Engineer: The surface to cover spans helices, strands and loops on the NEAT domain of Listeria monocytogenes hemin/hemoglobin-binding protein 1. The binder is an antibody Fv.

Target: LKDGTYSVDYTVIQGDSDSASMANDYFDKPATVTVNGGKSTVSLQVNHSKWITGLWVEGNAVSVTSKNASSDTRKVSFPVSTLSNPVNAKIKVDIDDDDLNYHHEYQIKLRFDEGSAKAL

Starting design: VH: EVQLVQSGAEVKKPGESLKISCKGSGYTLTNRYIGWVRQMPGKGLEWMGYINLDDSDTRYSEKFKVQVTISADKSISTAYLQWSSLKASDTAMYYCARRGNIIKTLRVLAVWGQGTLVTVSS VL: DIVMTQTPLSLSVTPGQPASISCRSSQSYVDSLGYLQLHWYLQKPGQSPQLLIYEVFNRFSGVPDRFSGSGSGTDFTLKISRVEAEDVGVYYCMQRSPGLRTFGQGTKVEIK

Co-folded model of the target and the binder:
């Protein structure tokens, strides 16, 4: 992609397959991708923010750029090495709600659909 | 694709013991929870209780807590429903059910087994 | 104990006409995230129950948009805007509450 800002569709897939991850629903679509000098920076929103207690992309914790407590969402930003191949990531999910006591870390990948890119 | 496969139909006499099973397959990494639901002939659905396969946390509806035992073998992703002494009133269809595979259905019984018909008659 | 009351218990509908099913809970439950834990299931003849609507309003994957849910507090409604032959069966509301799940009695929907 040329330098610019784009709306890009994506899917969160399992770390060990091309199947959608259960974590995919935590990620709002589309993402915003800014390309500057060949470097790509992704900005996206996660929902159920209280349940998402960690998010790392290519080994680095994402930057939180805003939070919305009333909708339980937050926006995050992170560099990516490529948009052409799935990007390695890790998510930590912690839920305590009655009979659901769920605490897991997942290896995931972010698969961007470069063909869906729309200049903004 | 997540599936729940239940053991086959049973015909029993009052006083006999019985253990039926519900095996999960096709997983995501979530949702090691199996619930049990009874449906008496011509009647509605009744919640019996659940087990979390990961830590064996088990809860019963008050009506069923002295009538059945819910257990699991997590190594084979299987939950069990067991009676020590069947009654004719235990004649019913028994379903297992589990949580969904996506965030929005994690607290909702989204996947159901095919049912196990238990007939208890003298 | 929580009691779920459905009305009507039986409904006979001309194909293409709307249907409406009421569910009343004796005591509502809102989870720790603020979601009402009221759900709707359809059991077609000879089949297992299937999830239709979750958390009052949300259609489950693959459910046609002729199905909609509404309600608040203790009063909830399932609507079918145009009943089709494949919609016959028994509809159950179910409320999740701490340690429990409680089903309504069911509403049988038939085509007349």
């Amino acid at each position: 992609l040329k330098d610019g800002t784009y709306s890009v569709d994506y899917t969160v897939i399992q770390g060990d397959s091309d199947s959608a991850s259960m974590a995919n629903d935590y990620f709002d679509k589309p993402a915003t991708v800014t390309v500057n000098g060949g470097k790509s920076t992704v900005s996206l929103q996660v929902n159920h923010s209280k349940w998402i207690t960690g998010l790392w992309v290519e080994g680095n914790a994402v930057s939180v750029t805003s939070k919305n407590a009333s909708s339980d969402t937050r926006k995050v930003s992170f560099p990516v090495s490529t948009l052409s191949n799935p990007v390695n990531a890790k998510i930590k999910v912690d839920i305590d709600d009655d009979d659901l006591n769920y605490h897991h870390e997942y290896q995931i990948k972010l698969r961007f659909d470069e063909g869906s890119a729309k200049a903004l | 694709e997540v599936q729940l496969v239940q053991s086959g139909a049973e015909v029993k006499k009052p006083g006999e013991s019985l253990k039926i099973s519900c095996k999960g397959s096709g997983y995501t990494l979530t949702n090691r929870y199996i619930g049990w639901v009874r449906q008496m002939p011509g009647k509605g659905l009744e919640w019996m209780g659940y087990i979390n396969l990961d830590d064996s946390d088990t809860r019963y509806s008050e009506k069923f807590k002295v009538q059945v035992t819910i257990s699991a073998d997590k190594s084979i992703s299987t939950a069990y429903l067991q009676w020590s002494s069947l009654k004719a009133s235990d004649t019913a269809m028994y379903y297992c059910a589990r949580r969904g595979n996506i965030i929005k259905t994690l607290r909702v019984l989204a996947v159901w087994g095919q049912g196990t018909l238990v007939t208890v008659s003298s | 104990d929580i009691v779920m009351t459905q009305t009507p218990l039986s409904l006979s509908v001309t194909p293409g006409q709307p249907a409406s099913i009421s569910c009343r809970s004796s005591q509502s439950y809102v989870d720790s995230l603020g979601y009402l834990q009221l759900h709707w299931y359809l059991q077609k003849p000879g089949q297992s129950p299937q999830l239709l609507i979750y958390e009052v309003f949300n259609r489950f994957s693959g459910v046609p948009d002729r199905f909609s849910g509404s309600g608040s507090g203790t009063d909830f409604t399932l609507k079918i805007s145009r009943v089709e032959a494949e919609d016959v069966g028994v509809y159950y509301c179910m409320q999740r509450s701490p340690g429990l799940r409680t089903f309504g009695q069911g509403t049988k929907v038939e085509i007349k």

Analyst: Every structure and binding outcome here is a model's prediction, not a measurement. Binder residues carry HC or LC for heavy or light chain, numbered sequentially along each; unprefixed residues are the target's. The parent sequence is the best design so far.

Engineer: What does HC N31D + LC S32K + LC R96K do?

Analyst: The start has no reliable pose to read contacts from. This variant is slightly more likely to bind, by the model, and becomes the parent sequence. LC K96 forms salt bridges with D98 and D99, while HC D31 grazes L100 and LC K32 grazes D96. Charge pairing may help, though no substitution is isolated.

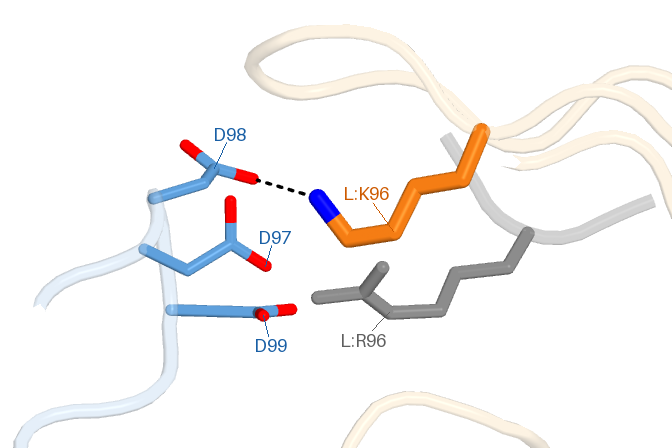
LC R96K beside D97, D98 and D99, with the old side chain gray, the new orange and target residues blue. The close-ups each come from a single predicted structure, whose polar contacts are dashed; a bond that most other predictions lack is treated as absent in the text.

Engineer: And HC L29F + LC P98R + LC G99T?

Analyst: HC L29 rests on M22 and Y106, LC P98 grazes D98, and the LC G99 backbone hydrogen-bonds to D98. Predicted binding is unchanged, so the parent stays. HC F29 meets M22 and Y102, and both new LC residues contact D98. Salt bridges gained and lost elsewhere may cancel.

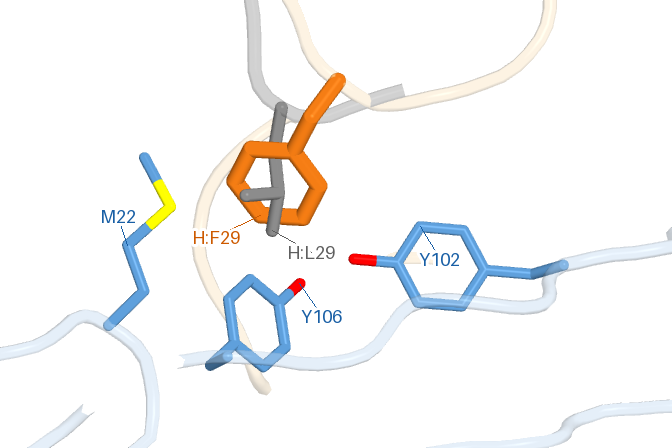
HC L29F with M22, Y102 and Y106.

Engineer: LC Y35 lies against H48. What about LC Y35N?

Analyst: The model finds it about as likely to bind, and it is dropped. Asparagine holds no steady contact, suggesting the ring is dispensable.

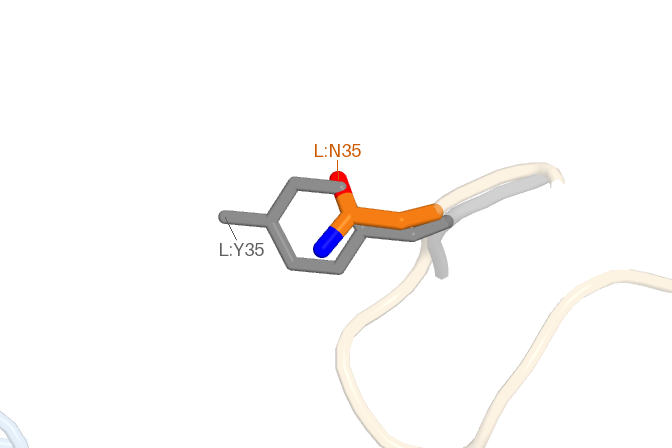
LC Y35N, with the old binder overlaid on the new pose.

Engineer: HC I103L + LC K32T + LC P98R?

Analyst: HC I103 sits on M22 and Y26; the LC residues skim D96 and D98. The computed chance of binding hardly moves, leaving the parent in place. HC L103 meets D25, Y26, H48 and W51, and LC T32 hydrogen-bonds to K50 and D97, apparently an even trade.

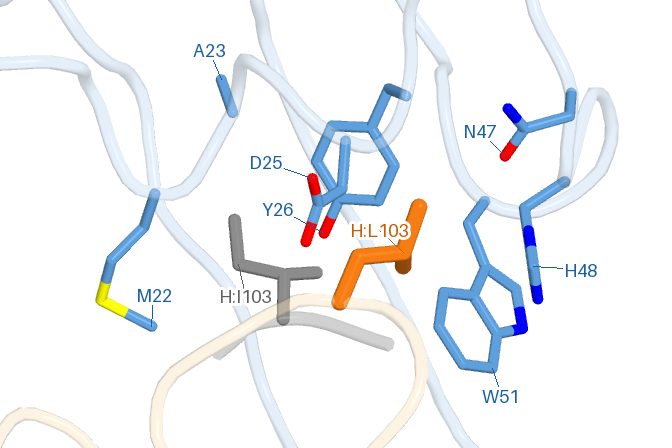
HC I103L with M22, D25, Y26, H48 and W51.

Engineer: What of HC I102G + HC I103L + LC G99S?

Analyst: HC I102 brushes D25, HC I103 contacts M22 and Y26, and LC G99 bonds to D98. Binding is predicted to be about equally likely, so nothing is kept. HC L103 nestles among M22, A23, Y26, Y102 and Y106, but LC S99 loses D98, perhaps offsetting that.

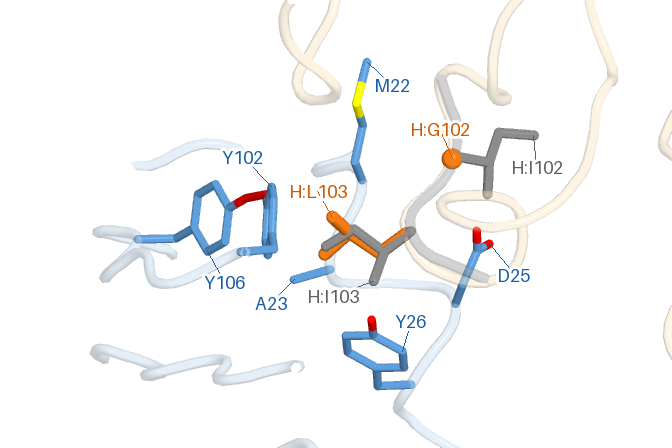
HC I103L + HC I102G near M22, Y26, Y102 and Y106.

Engineer: And HC R99K + HC I103N + LC Y35F?

Analyst: HC R99 pairs with D99 and touches L100, HC I103 covers M22 and Y26, and LC Y35 meets H48. The model sees no real difference, and the parent stands. Lysine keeps the salt bridge, asparagine still reaches M22 and Y26, and phenylalanine retains H48, which probably explains the tolerance.

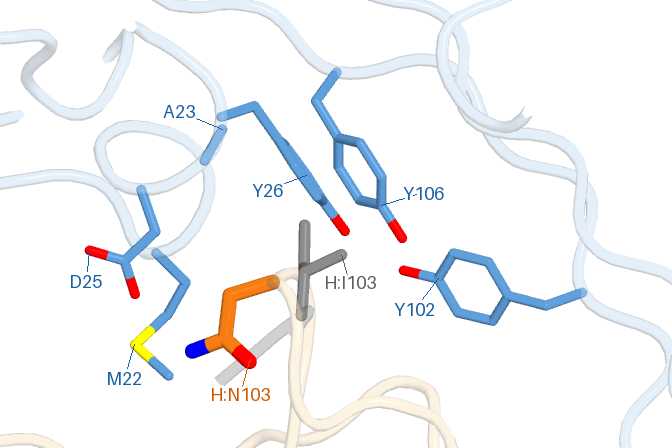
HC I103N near M22, Y26 and Y102.

Engineer: What if HC I103G alone removes the side chain on M22 and Y26?

Analyst: That is slightly more likely to bind, by the model, and carries forward. The glycine backbone hydrogen-bonds to Y26, while HC I102 takes up M22. Leucine and asparagine can make that bond too, so reduced bulk or backbone freedom may be the advantage.

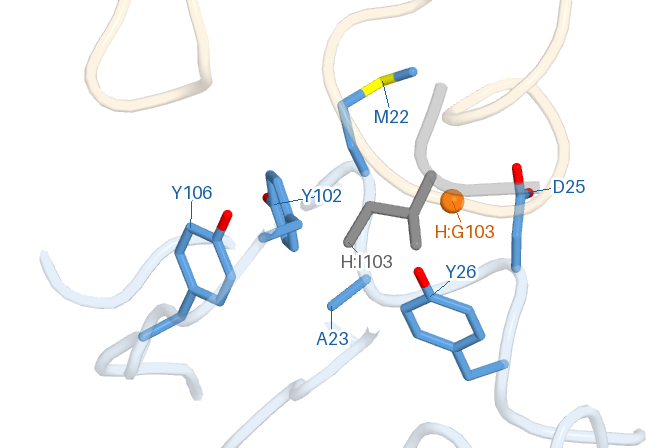
HC I103G near M22, Y26 and Y102.

Engineer: HC T30F + LC E55Q + LC R101Y?

Analyst: HC T30 contacts Y102, LC E55 skims H48, and LC R101 forms a salt bridge with D99. The model makes binding far less likely, and the variant is discarded. No dependable pose remains. Losing a positive charge beside D99 is one possible cause.

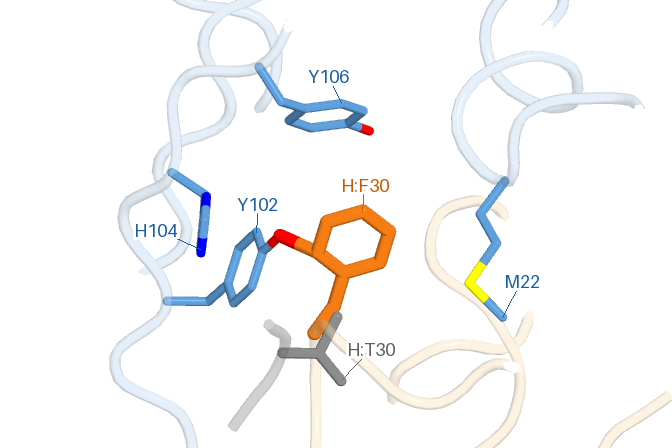
HC T30F with M22, Y102, H104 and Y106.

Engineer: How about HC R59N + HC R99L + HC L106F?

Analyst: The arginines pair with D98 and D99 respectively, and HC L106 lies on W51 and Y102. This variant is less likely to bind, by the model, and is set aside. Its pose is uncertain, but removing two positive charges plausibly suits the acidic loop poorly.

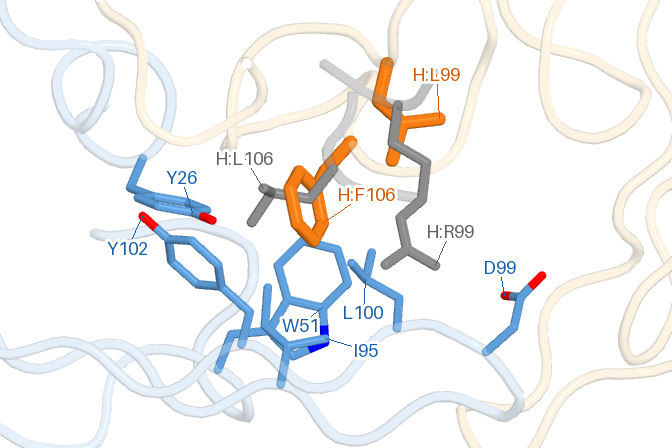
HC L106F + HC R99L near W51, D99, L100 and Y102.

Engineer: And HC Y50R + LC Q37R + LC R101F?

Analyst: HC Y50 and LC R101 both engage D99, and LC Q37 brushes D97. The predicted likelihood of binding falls, so the parent stays. With no settled pose, contacts cannot explain it, though added arginines apparently do not replace the existing partners of D99.

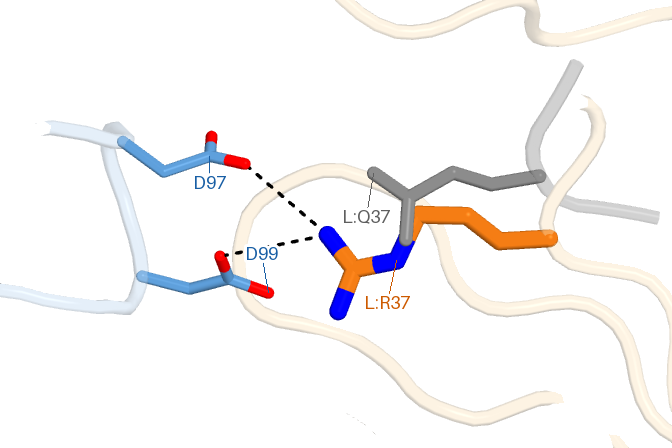
LC Q37R beside D97 and D99.

Engineer: HC I102 now rests on M22, A23 and Y106. What does HC I102G do alone?

Analyst: Binding becomes more likely, by the model, and the substitution is kept. Glycine only grazes M22, but the HC K104 backbone gains a hydrogen bond to D25. Adjacent glycines may let this loop settle against the helix, which would fit the lack of gain alongside HC L103.

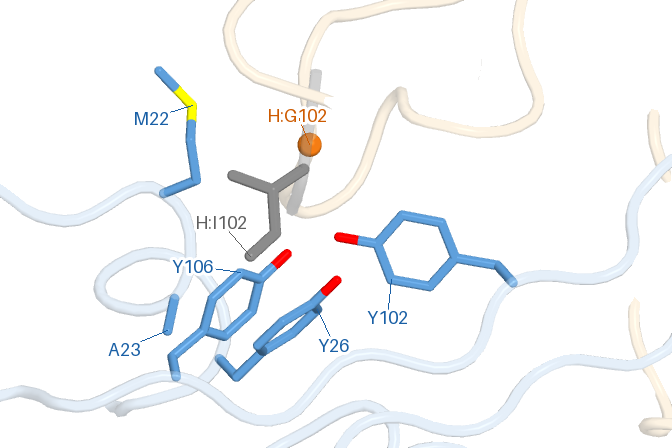
HC I102G with M22, A23, Y26 and Y106.

Engineer: What about HC L29F + LC P98R + LC G99T on this parent?

Analyst: HC L29 now skims Y102 and Y106, LC P98 brushes D98, and LC G99 bonds to it. Here the model finds binding slightly more likely, and all three carry forward. HC F29 has no steady contact, both new LC residues lean on D98, and LC K96 swaps D98 for D97. A better fit to the acidic loop is possible, and the benefit seems to depend on context.

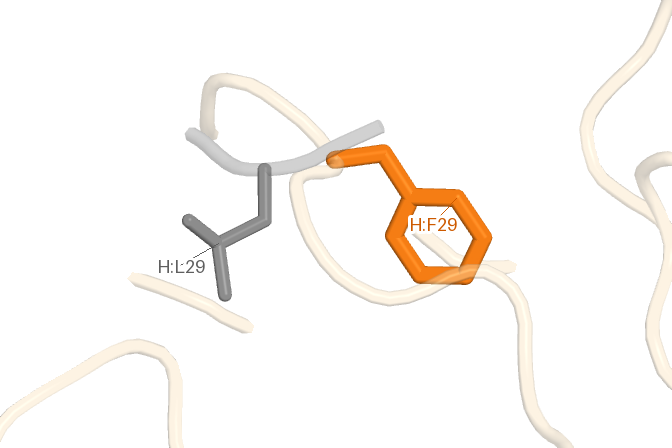
HC L29F, with the old binder overlaid on the new pose.

Engineer: HC Y33 lies against D99. And HC Y33F?

Analyst: It is no more or less likely to bind, by the model, and is not adopted. Phenylalanine only brushes D99. The hydroxyl's bond to D99 is already absent in the parent, so there is probably little to lose.

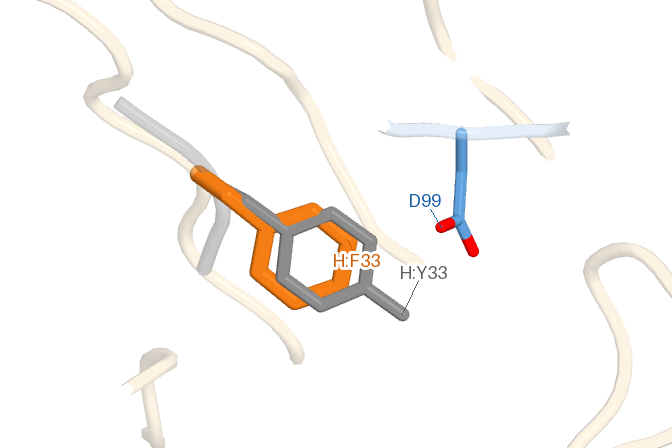
HC Y33F beside D99.

Engineer: HC K104Y + LC K32S + LC T99S?

Analyst: HC K104 contacts D25 and H48, LC K32 touches D97 and pairs with D98, and LC T99 rests on D98. Predicted binding is less likely, so the parent holds. Tyrosine adds contacts with Y26 and N47, LC S32 skims K50 and D96, and LC S99 shifts to D99. Losing two lysines near acidic residues may outweigh the additions.

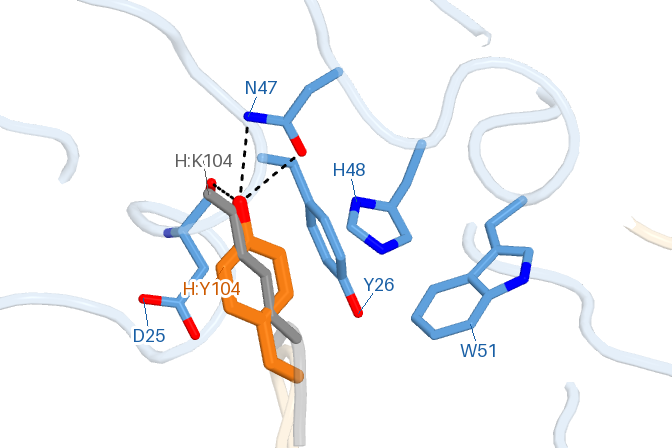
HC K104Y with D25, Y26, N47, H48 and W51.

Engineer: The LC L33 backbone hydrogen-bonds to K50. What does LC L33N do?

Analyst: By the model it is slightly less likely to bind, and is dropped. Asparagine bonds to the D96 backbone instead, while HC K104 loses its bond to D25 and LC E55 its bond to H48. The new contact may tug the interface out of register.

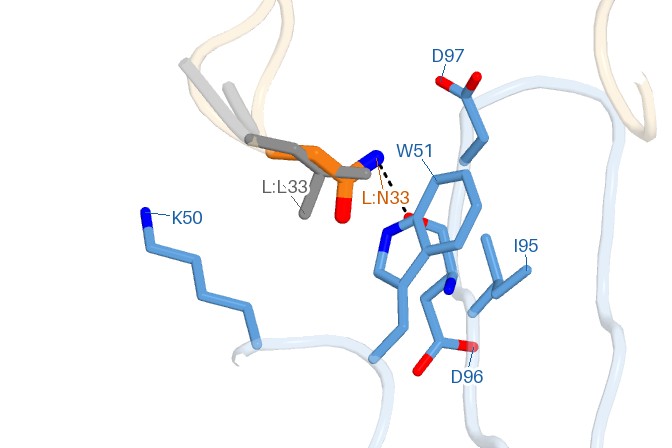
LC L33N near K50, W51 and D96.

Engineer: LC Y35 now touches H48 and hydrogen-bonds to D72. And LC Y35E?

Analyst: The modelled chance of binding stays level, and the parent remains. Glutamate puts a like charge near D72; new packing elsewhere, including HC L106 on W51, may compensate.

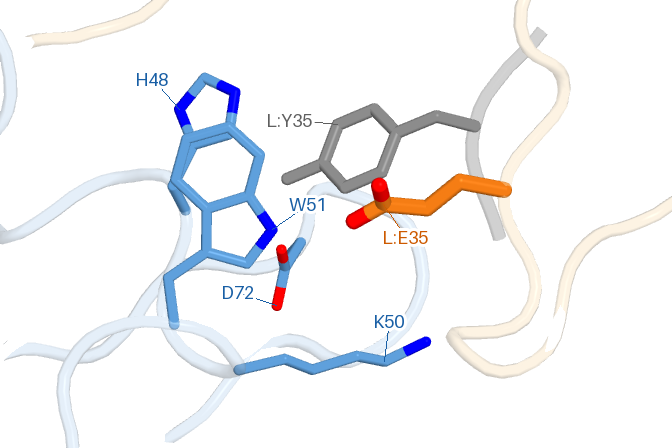
LC Y35E with H48, K50, W51 and D72.

Engineer: What about HC Y33H + LC Y35T + LC E55S?

Analyst: HC Y33 contacts D99, LC Y35 meets H48 and D72, and LC E55 hydrogen-bonds to H48. The variant is computed to be less likely to bind and is not kept. Histidine grazes D99, and neither LC residue holds a contact. Since LC Y35 tolerates other substitutions, losing both LC partners of H48 together may matter.

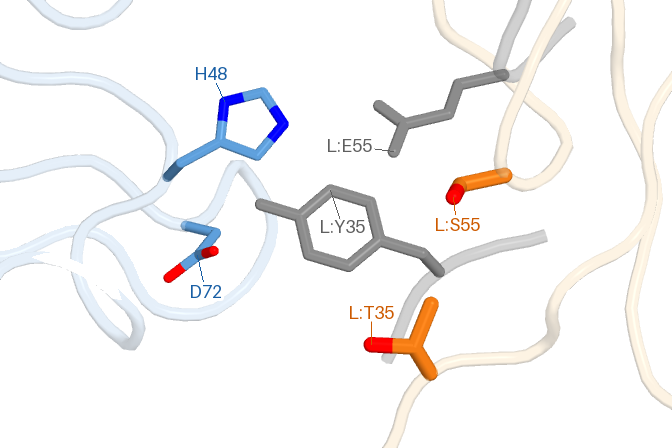
LC Y35T + LC E55S beside H48 and D72.

Engineer: And HC N101P + HC G102S + HC G103L?

Analyst: HC N101 and HC G102 brush M22, and the HC G103 backbone bonds to Y26. The model rates binding less likely, leaving the parent unchanged. Leucine keeps that bond and packs widely around M22, Y26 and Y102, yet the HC K104 backbone bond to D25 and the LC E55 bond to H48 disappear. A stiffer, bulkier loop may fit less well.

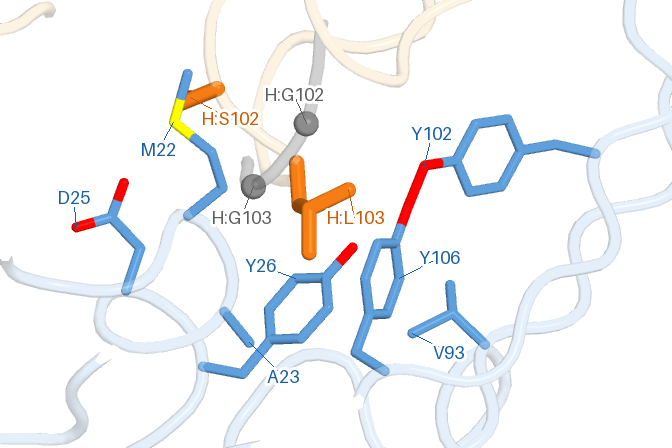
HC G103L + HC G102S near M22, D25, Y26 and Y102.

Engineer: Which design is best overall?

Analyst: It carries HC L29F + HC N31D + HC I102G + HC I103G + LC S32K + LC R96K + LC P98R + LC G99T. By the model it is far more likely to bind than the start, with moderate confidence in its interface.

Final design: VH: EVQLVQSGAEVKKPGESLKISCKGSGYTFTDRYIGWVRQMPGKGLEWMGYINLDDSDTRYSEKFKVQVTISADKSISTAYLQWSSLKASDTAMYYCARRGNGGKTLRVLAVWGQGTLVTVSS VL: DIVMTQTPLSLSVTPGQPASISCRSSQSYVDKLGYLQLHWYLQKPGQSPQLLIYEVFNRFSGVPDRFSGSGSGTDFTLKISRVEAEDVGVYYCMQKSRTLRTFGQGTKVEIK

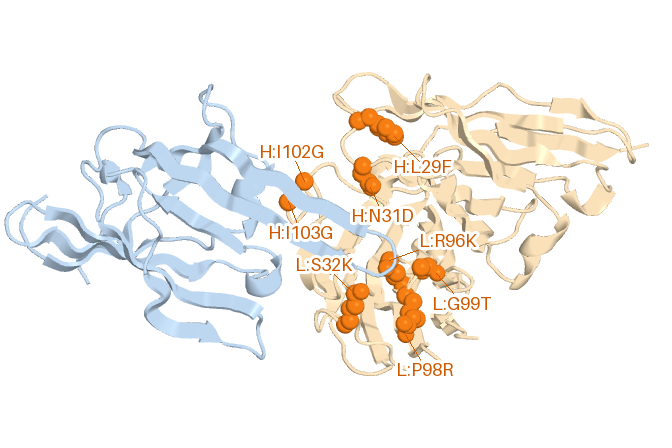
The final complex, target pale blue and binder pale orange, with changed side chains as orange spheres.

Engineer: What does this target want from a binder?

Analyst: The predictions favor well-placed positive side chains facing D97, D98 and D99: HC R99, HC R107, LC K32 and LC K96. Beside D25 and Y26 they favor glycines at HC 102 and HC 103, with backbone hydrogen bonds from HC G103 and HC K104. Hydrophobic HC L106 covers I95 and Y102, LC E55 hydrogen-bonds to H48, and the LC L33 backbone holds K50. LC Y35 is tolerant, and HC Y33 can spare its hydroxyl.

They mildly disfavor LC L33N. On the evidence of combined substitutions only, they also argue against stripping positive charges from around the acidic loop, including LC R101, removing both LC partners of H48, or making the glycine stretch stiffer and bulkier, even when that adds contacts.